Designing a minibinder against a Lin1244/Lin1753-like N-terminal domain

The surface this binder covers is formed mainly by two helical stretches of the target and their adjoining loops, where a hydrophobic patch lies among acidic and basic side chains. The target is a Lin1244/Lin1753-like N-terminal domain-containing protein from a marine metagenome, and our sequence may be just one domain of it. Every structure and binding effect here is computed; none is measured.

Target sequence: MKKKTKKGRPRRYDADYFPHYCRPNTPLEIIIDKYGNEGYAFYYRLQELLGRTNGHSYGYDSELKREYFAKATGVDRKKAEMFINFLCELGEIDKKCWKQDSVIWWQNFVDSLEKLYKKRANDLPTYDDVPTYDESQQV

Starting binder, 63 residues: GMTAQEFQDRYGELYRAYPEAERQVIIPLLVAFKNSPEAETPEGYRAFLQEVREAVERFRASQ

Here is the predicted structure of the unmutated complex.
């Protein structure tokens, strides 16, 4: 049993796992039908990346971040951006966040973590959450 | 934006009603419709269903 301080439990904004349902939802079926195994892999590797990222948003605003994204999702940069754009058209990646902020935000994925966050001291992150410090560096 | 469940509820049965070969014709129509103002109305949805049927009929006739 984990004990927390009286002031509060440690906050956590990343995830070690997410629900992977055996029946694909319709957006995933479309990606698989159009792009095959590469689309399937991109879909889930992006969710893995977002899951392990504090706050579940990914900034696509530096050369290093773009290079890492391509590596993490297993495709070259042009194809990564093609897939991002297609997921925007499907309504999975938020089109406004992507076009205005160069940030990847996938509300349906974040919502899938709701049960995980019910066990935590903090609520499910929202796009407007702005991390002001790295929680892992506290004392 | 539309939740994954709303997407599935609205389009899932339609999409799965067709064999995979015919889905290639449906995908661009569905993506365009979903992102259009017509997706907000029952009249728009009925017109979309008719467009899908006509496109699939053209595809079948070309086989």
């Amino acid at each position: 049993m984990k004990k927390k301080t009286k002031k509060g439990r440690p906050r956590r904004y990343d995830a070690d796992y997410f629900p992977h349902y055996c029946r694909p939802n319709t957006p995933l079926e479309i990606i698989i039908d159009k792009y095959g195994n590469e689309g399937y892999a991109f879909y889930y590797r992006l969710q893995e990346l977002l899951g392990r990222t504090n706050g579940h948003s990914y900034g696509y605003d530096s050369e290093l971040k773009r290079e890492y994204f391509a590596k993490a999702t297993g495709v070259d940069r042009k194809k990564a951006e093609m897939f991002i754009n297609f997921l925007c058209e499907l309504g999975e990646i938020d089109k406004k966040c992507w076009k205005q902020d160069s940030v990847i935000w996938w509300q349906n994925f974040v919502d899938s973590l709701e049960k995980l966050y019910k066990k935590r001291a903090n609520d499910l992150p929202t796009y407007d959450d702005v991390p002001t410090y790295d929680e892992s560096q506290q004392v | 934006g539309m939740t994954a469940q709303e997407f599935q509820d609205r389009y899932g049965e339609l999409y799965r009603a067709y064999p995979e070969a015919e889905r290639q014709v449906i995908i661009p129509l569905l993506v365009a419709f979903k992102n259009s103002p017509e997706a907000e109305t029952p009249e728009g949805y009925r017109a979309f269903l008719q467009e899908v049927r006509e496109a699939v009929e053209r595809f079948r006739a070309s086989q």

From the binder's first helix, F7 rests on target T26, P27, I30 and L90, while Q8, Y15 and R16 make polar contacts nearby. From its second helix, R23 pairs with target D33, I27 lies against target I30 and K34, and N35 hydrogen-bonds to target E89. Substitutions always refer to the binder, and each design is compared with the baseline, the best sequence so far.

1. We begin with T3H and G12Y. T3, in the N-terminal loop, grazes target N108, and G12, in the first helix, grazes target T26. The pair is predicted to be strongly deleterious. The model cannot place this binder with confidence, so we have no new contacts to read. A tyrosine may not fit where glycine sat, but the histidine could also be responsible.

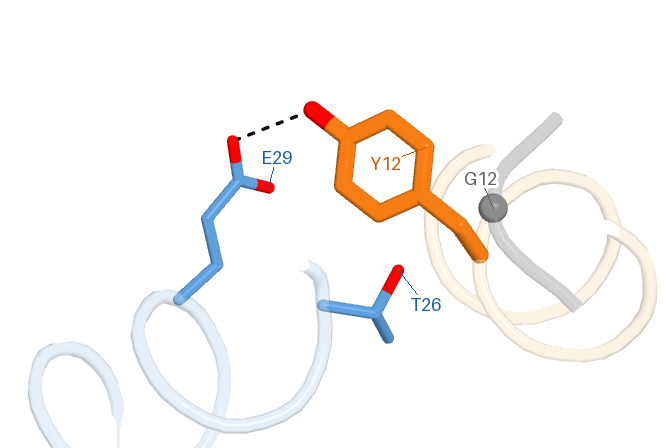
G12Y near target T26 and E29, with the old side chain gray, the new one orange and target residues blue. Only one of the repeated predictions is pictured each time, with dashes for its possible hydrogen bonds; the description keeps to bonds found in a majority of the models.

2. Next comes E20R, in the second helix, where the glutamate sits close to the like charge of target D33. The modelled interface improves, and this becomes the baseline. R20 forms a salt bridge with D33, and relief of the repulsion is a likely reason for the gain.

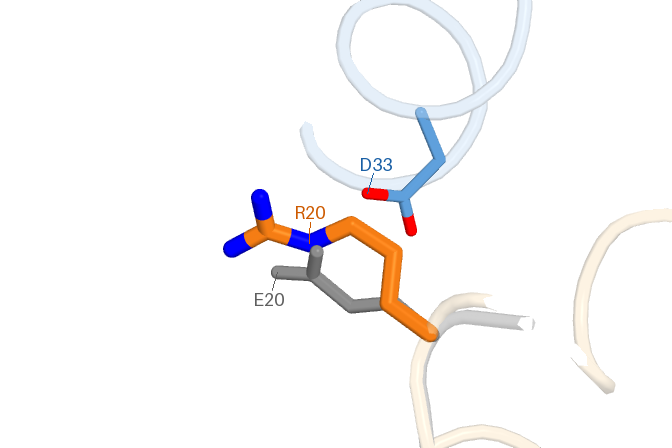
E20R beside target D33.

3. Q8N and Y15F both alter the first helix. In this baseline, Q8 lightly brushes target P24, N25 and T26, while Y15 lies against target T26 and I30 and hydrogen-bonds to D33. By the model, this design is much less likely to bind. N8 hydrogen-bonds to T26, and F15 contacts target E29, I30 and D33 but has no hydroxyl to offer the aspartate. That missing bond is a plausible cost, though the two substitutions are not separated.

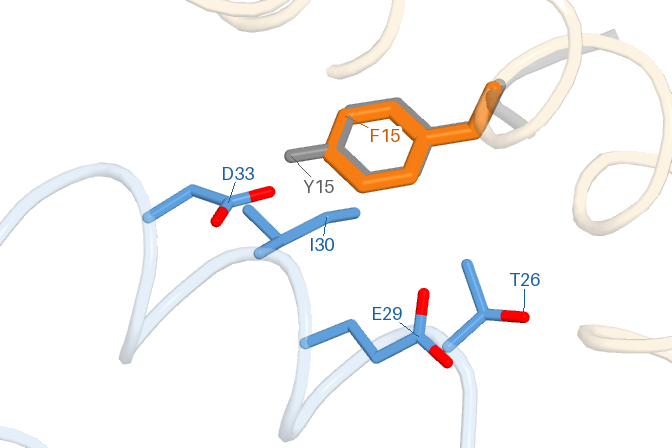
Y15F with target T26, E29, I30 and D33.

4. In the second helix, R20L replaces the arginine paired with target D33, and V31F enlarges a valine touching target E89. The result is predicted to be neutral, so the baseline stays. L20 rests against D33, and F31 reaches target F86, E89 and L90. Binder A4 gains contacts with target G91 and E92, and Q8 bonds to target T26, while N35 loses its bond to the E89 backbone. Gains and losses may cancel, or the salt bridge may matter little.

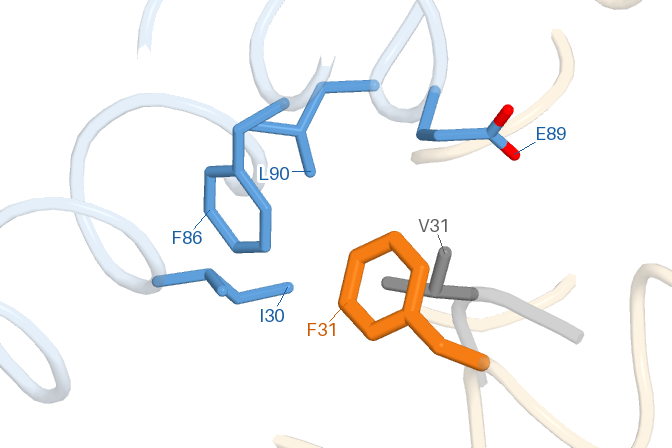
V31F with target I30, F86, E89 and L90.

5. Now take F7L, at the first-helix ring that touches target T26, P27, I30 and L90. The modelled interface deteriorates sharply. L7 holds no lasting contact with the target, and a new bond from binder N35 to target K95 does not compensate. Leucine is hydrophobic too, so this patch probably needs the reach and broad face of the ring.

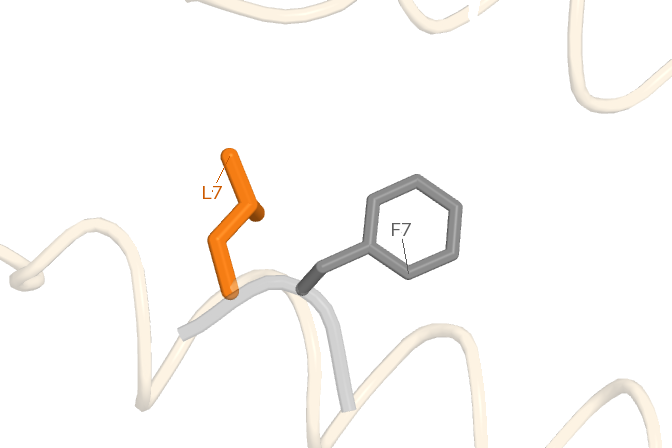
F7L, with the old binder laid onto the new pose and no target residue close enough to draw.

6. V31I and K34N sit in the second helix. V31 touches target E89, and binder K34 skims target E89, L90 and G91. Together they are predicted to be beneficial, and both are carried forward. I31 extends to target F86, while N34 only grazes E89. Binder A4 gains a backbone hydrogen bond with target G91 and contact with E92, Q8 bonds to target T26, and N35 loses its E89 backbone bond. Isoleucine may fill the hydrophobic edge well, but design 4 shows similar changes without a gain, so contacts alone do not explain this.

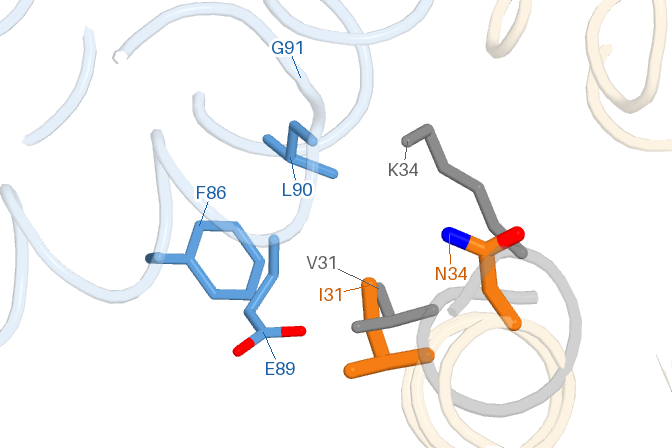
V31I and K34N with target F86, E89, L90 and G91.

7. M2Y and T3E change neighbouring loop residues, each only just reaching target G91. This binder is far less likely to bind, by the model. Neither new side chain settles on the target, A4 loses its bond to G91, and Q8 no longer lies against target T26. Despite extra contacts from binder I31 and N35, the start of the first helix seems less well seated.

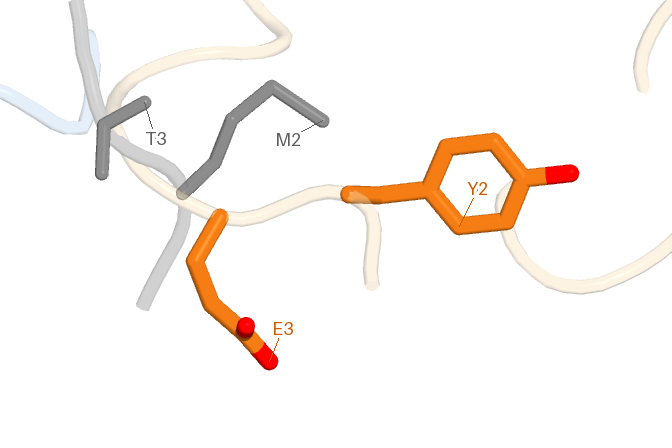
M2Y and T3E, with the old binder laid onto the new pose and no target residue close enough to draw.

8. M2E is paired with I27F. The methionine brushes target G91, and I27, in the second helix, nestles against target I30 and K34. The predicted effect is severely deleterious. No reliable placement emerges, so we can only guess: the ring may crowd the interface, or the glutamate may be unwelcome near the target's acidic loop.

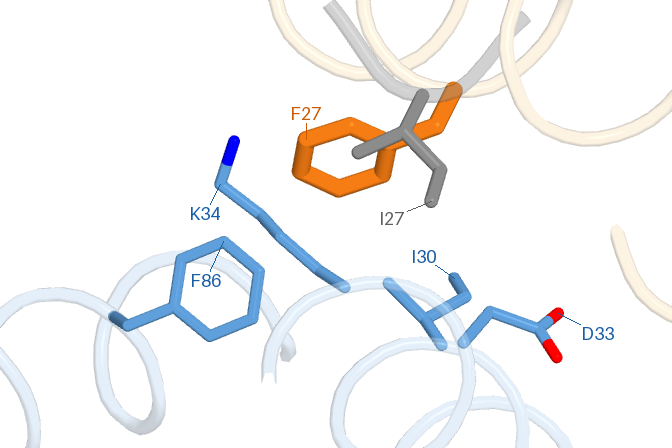
I27F with target I30, D33, K34 and F86.

9. Back in the first helix are Q8V and R16K. Q8 contacts target N25 and hydrogen-bonds to both the backbone and side chain of T26; R16 also bonds to T26 and forms a salt bridge with target E29. Here the modelled interface deteriorates greatly. V8 merely skims target N25, T26 and P27, while K16 keeps only the salt bridge. Both stop bonding to T26, which suggests that preserving charge alone is insufficient.

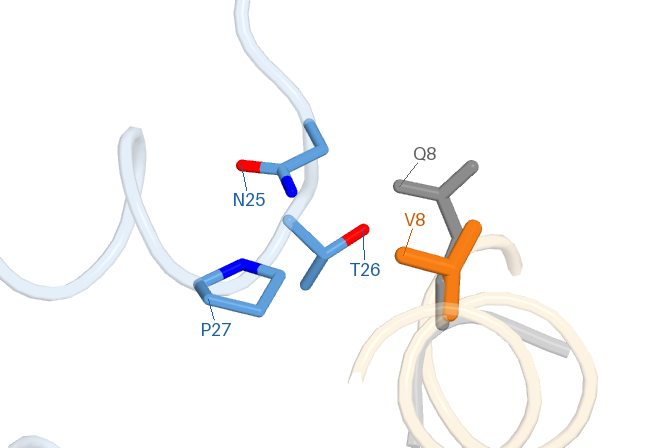
Q8V with target N25, T26 and P27.

10. G1Q adds a side chain at the N-terminus, where glycine has no stable contact, and Q24L replaces a second-helix glutamine bonded to the target D33 backbone. The design is more likely to bind, by the model, and becomes the baseline. Q1 hydrogen-bonds to the backbones of target C88, I93 and K95 and lies along D94 and K95. L24 just grazes target D33 and K34. The new bonds may help, but so may leucine's preference for helices.

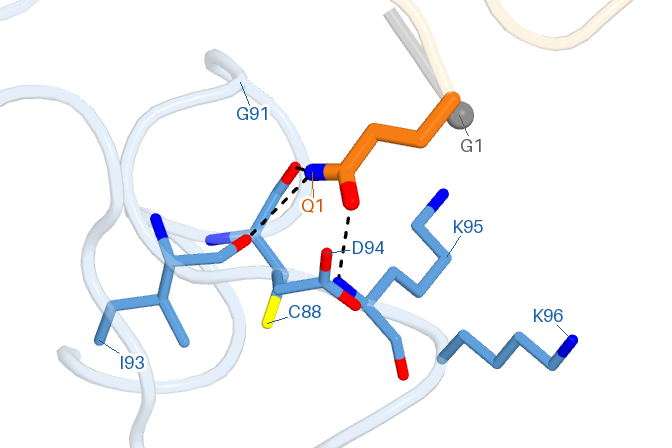
G1Q with target C88, G91, I93, D94, K95 and K96.

11. Q1Y puts a ring in place of that backbone-bonding glutamine. The substitution is predicted to be deleterious. Y1 lies instead against target Q107 and N108 and bonds to D111. Binder A4 loses target G91 and E92, and Q8 loses a bond to T26. Although Y15, I31 and N35 gain contacts, the ring seems to draw the binder's N-terminal end out of position.

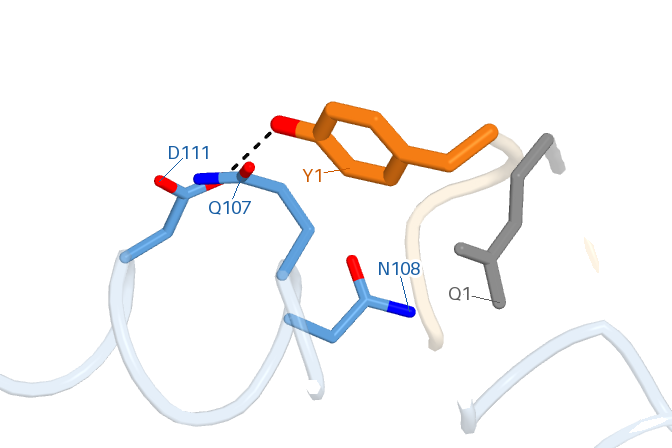
Q1Y with target Q107, N108 and D111, the old binder laid onto the new pose.

12. Q1D replaces the same glutamine, with its bonds to target C88, I93 and K95, by a short acid. The modelled interface is essentially unchanged, and we keep Q1. D1 finds no steady partner, while binder R23 gains a salt bridge with target E29. The glutamine's bonds thus look dispensable, which cautions against crediting them for design 10.

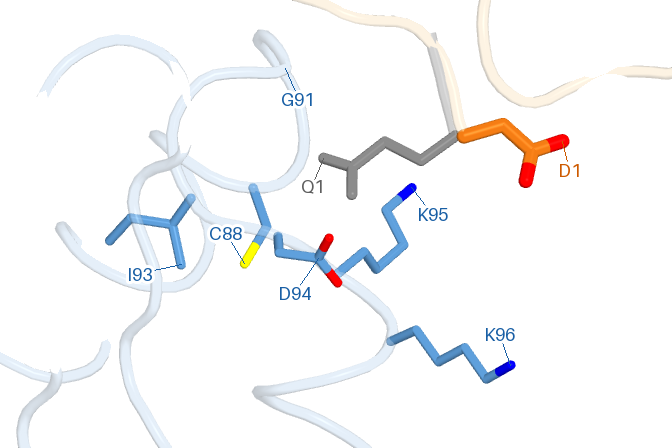
Q1D with target C88, G91, I93, D94, K95 and K96.

13. With M2F and R16L, we replace the methionine that grazes target G91 and the arginine that holds target T26 and E29. The model makes this design less likely to bind. F2 brushes G91 and target N108, and L16 scarcely reaches E29. Binder A4 picks up N108, Q8 picks up target P24, and Q1 lets go of target C88 and K95. Losing the arginine's polar contacts is a plausible cause, though F2 may contribute.

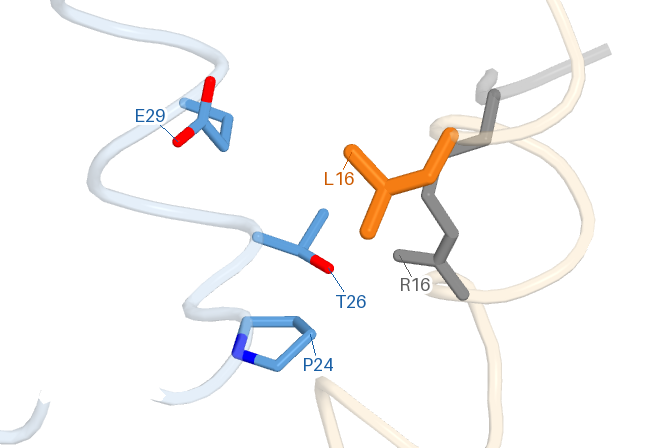
R16L with target P24, T26 and E29.

14. R20P changes a second-helix arginine that by now only brushes target D33. It is predicted to be neutral, and the baseline stands. P20 makes no persistent contact, and proline is probably tolerated because it sits near the start of the helix. Together with designs 2 and 4, this suggests that removing the acid matters more than supplying a base.

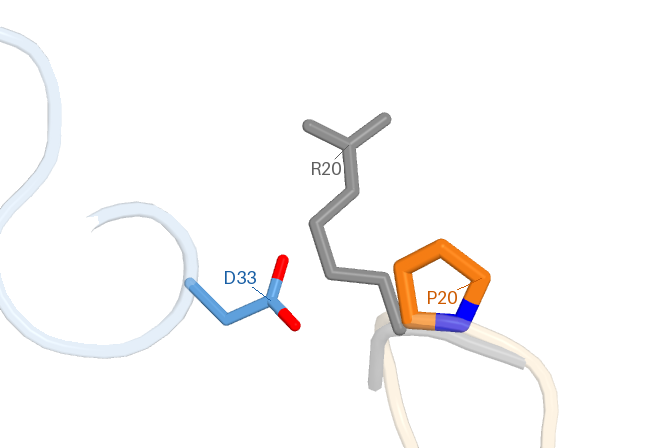
R20P near target D33.

15. T3L and R16Y replace the loop threonine skimming target G91 and the arginine bonded to target T26 and E29. The modelled interface deteriorates markedly. L3 grazes target N108 and D111, while Y16 rests on target P24 and E29 without the arginine's bonds. The backbones of binder M2 and A4 bond to N108, and Q1 releases target C88 and K95. Either the lost arginine or the shifted loop could be responsible.

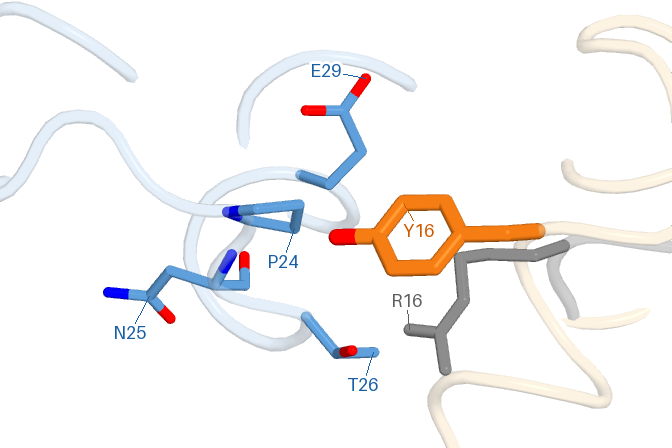
R16Y with target P24, N25, T26 and E29.

16. Q1N shortens the glutamine bonded to target C88, I93 and K95, and A4Q enlarges the first-helix alanine that meets target G91 and E92. The combination is predicted to be deleterious. N1 bonds to target D94, Q4 engages target N108 instead, and binder Q8 no longer lies against target N25 and T26. Since aspartate is tolerated at position 1, the added bulk at position 4 is the likelier cause, though it is not tested alone.

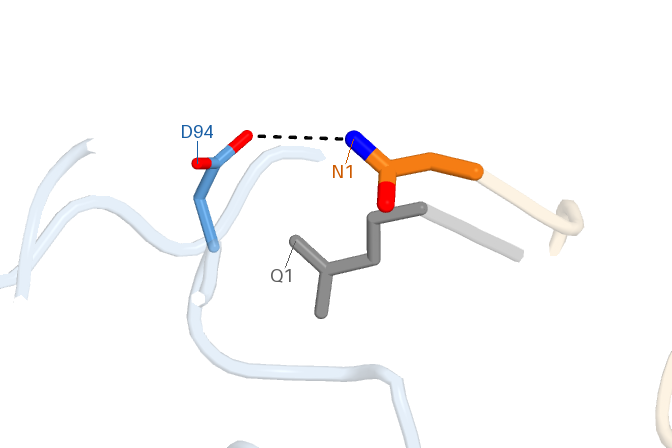
Q1N with target D94, the old binder laid onto the new pose.

The best binder overall is design 10, carrying G1Q, E20R, Q24L, V31I and K34N. By the model, it is far more likely to bind than the starting sequence, and its interface is predicted with confidence.

Final sequence: QMTAQEFQDRYGELYRAYPRAERLVIIPLLIAFNNSPEAETPEGYRAFLQEVREAVERFRASQ

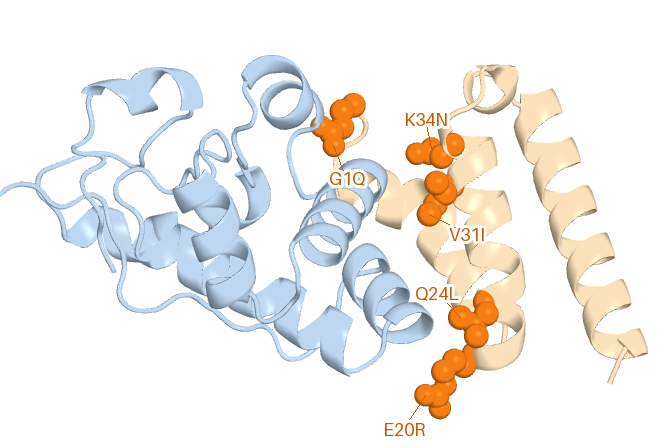
The final complex, with the target pale blue, the binder pale orange and side chains that differ from the start as orange spheres.

So what does this target want? The predictions favor an aromatic ring at binder position 7, against target T26, P27, I30 and L90, where leucine falls well short. They also favor branched hydrophobic side chains at 27 and 31, beside target I30 and F86, and a small residue at 4, against target G91 and E92. Around these, they favor polar partners: Q8 for target T26, R16 for T26 and E29, and Y15 for D33. Apart from position 7, those preferences rest on paired substitutions. Binder R23 and N35 keep their bonds to target D33 and E89, but are never varied.

The predictions argue against an acid at binder position 20, near target D33, although uncharged residues appear acceptable there. They accept glutamine or aspartate at position 1, but disfavor tyrosine at that position and, less certainly, bulky replacements elsewhere in the N-terminal loop.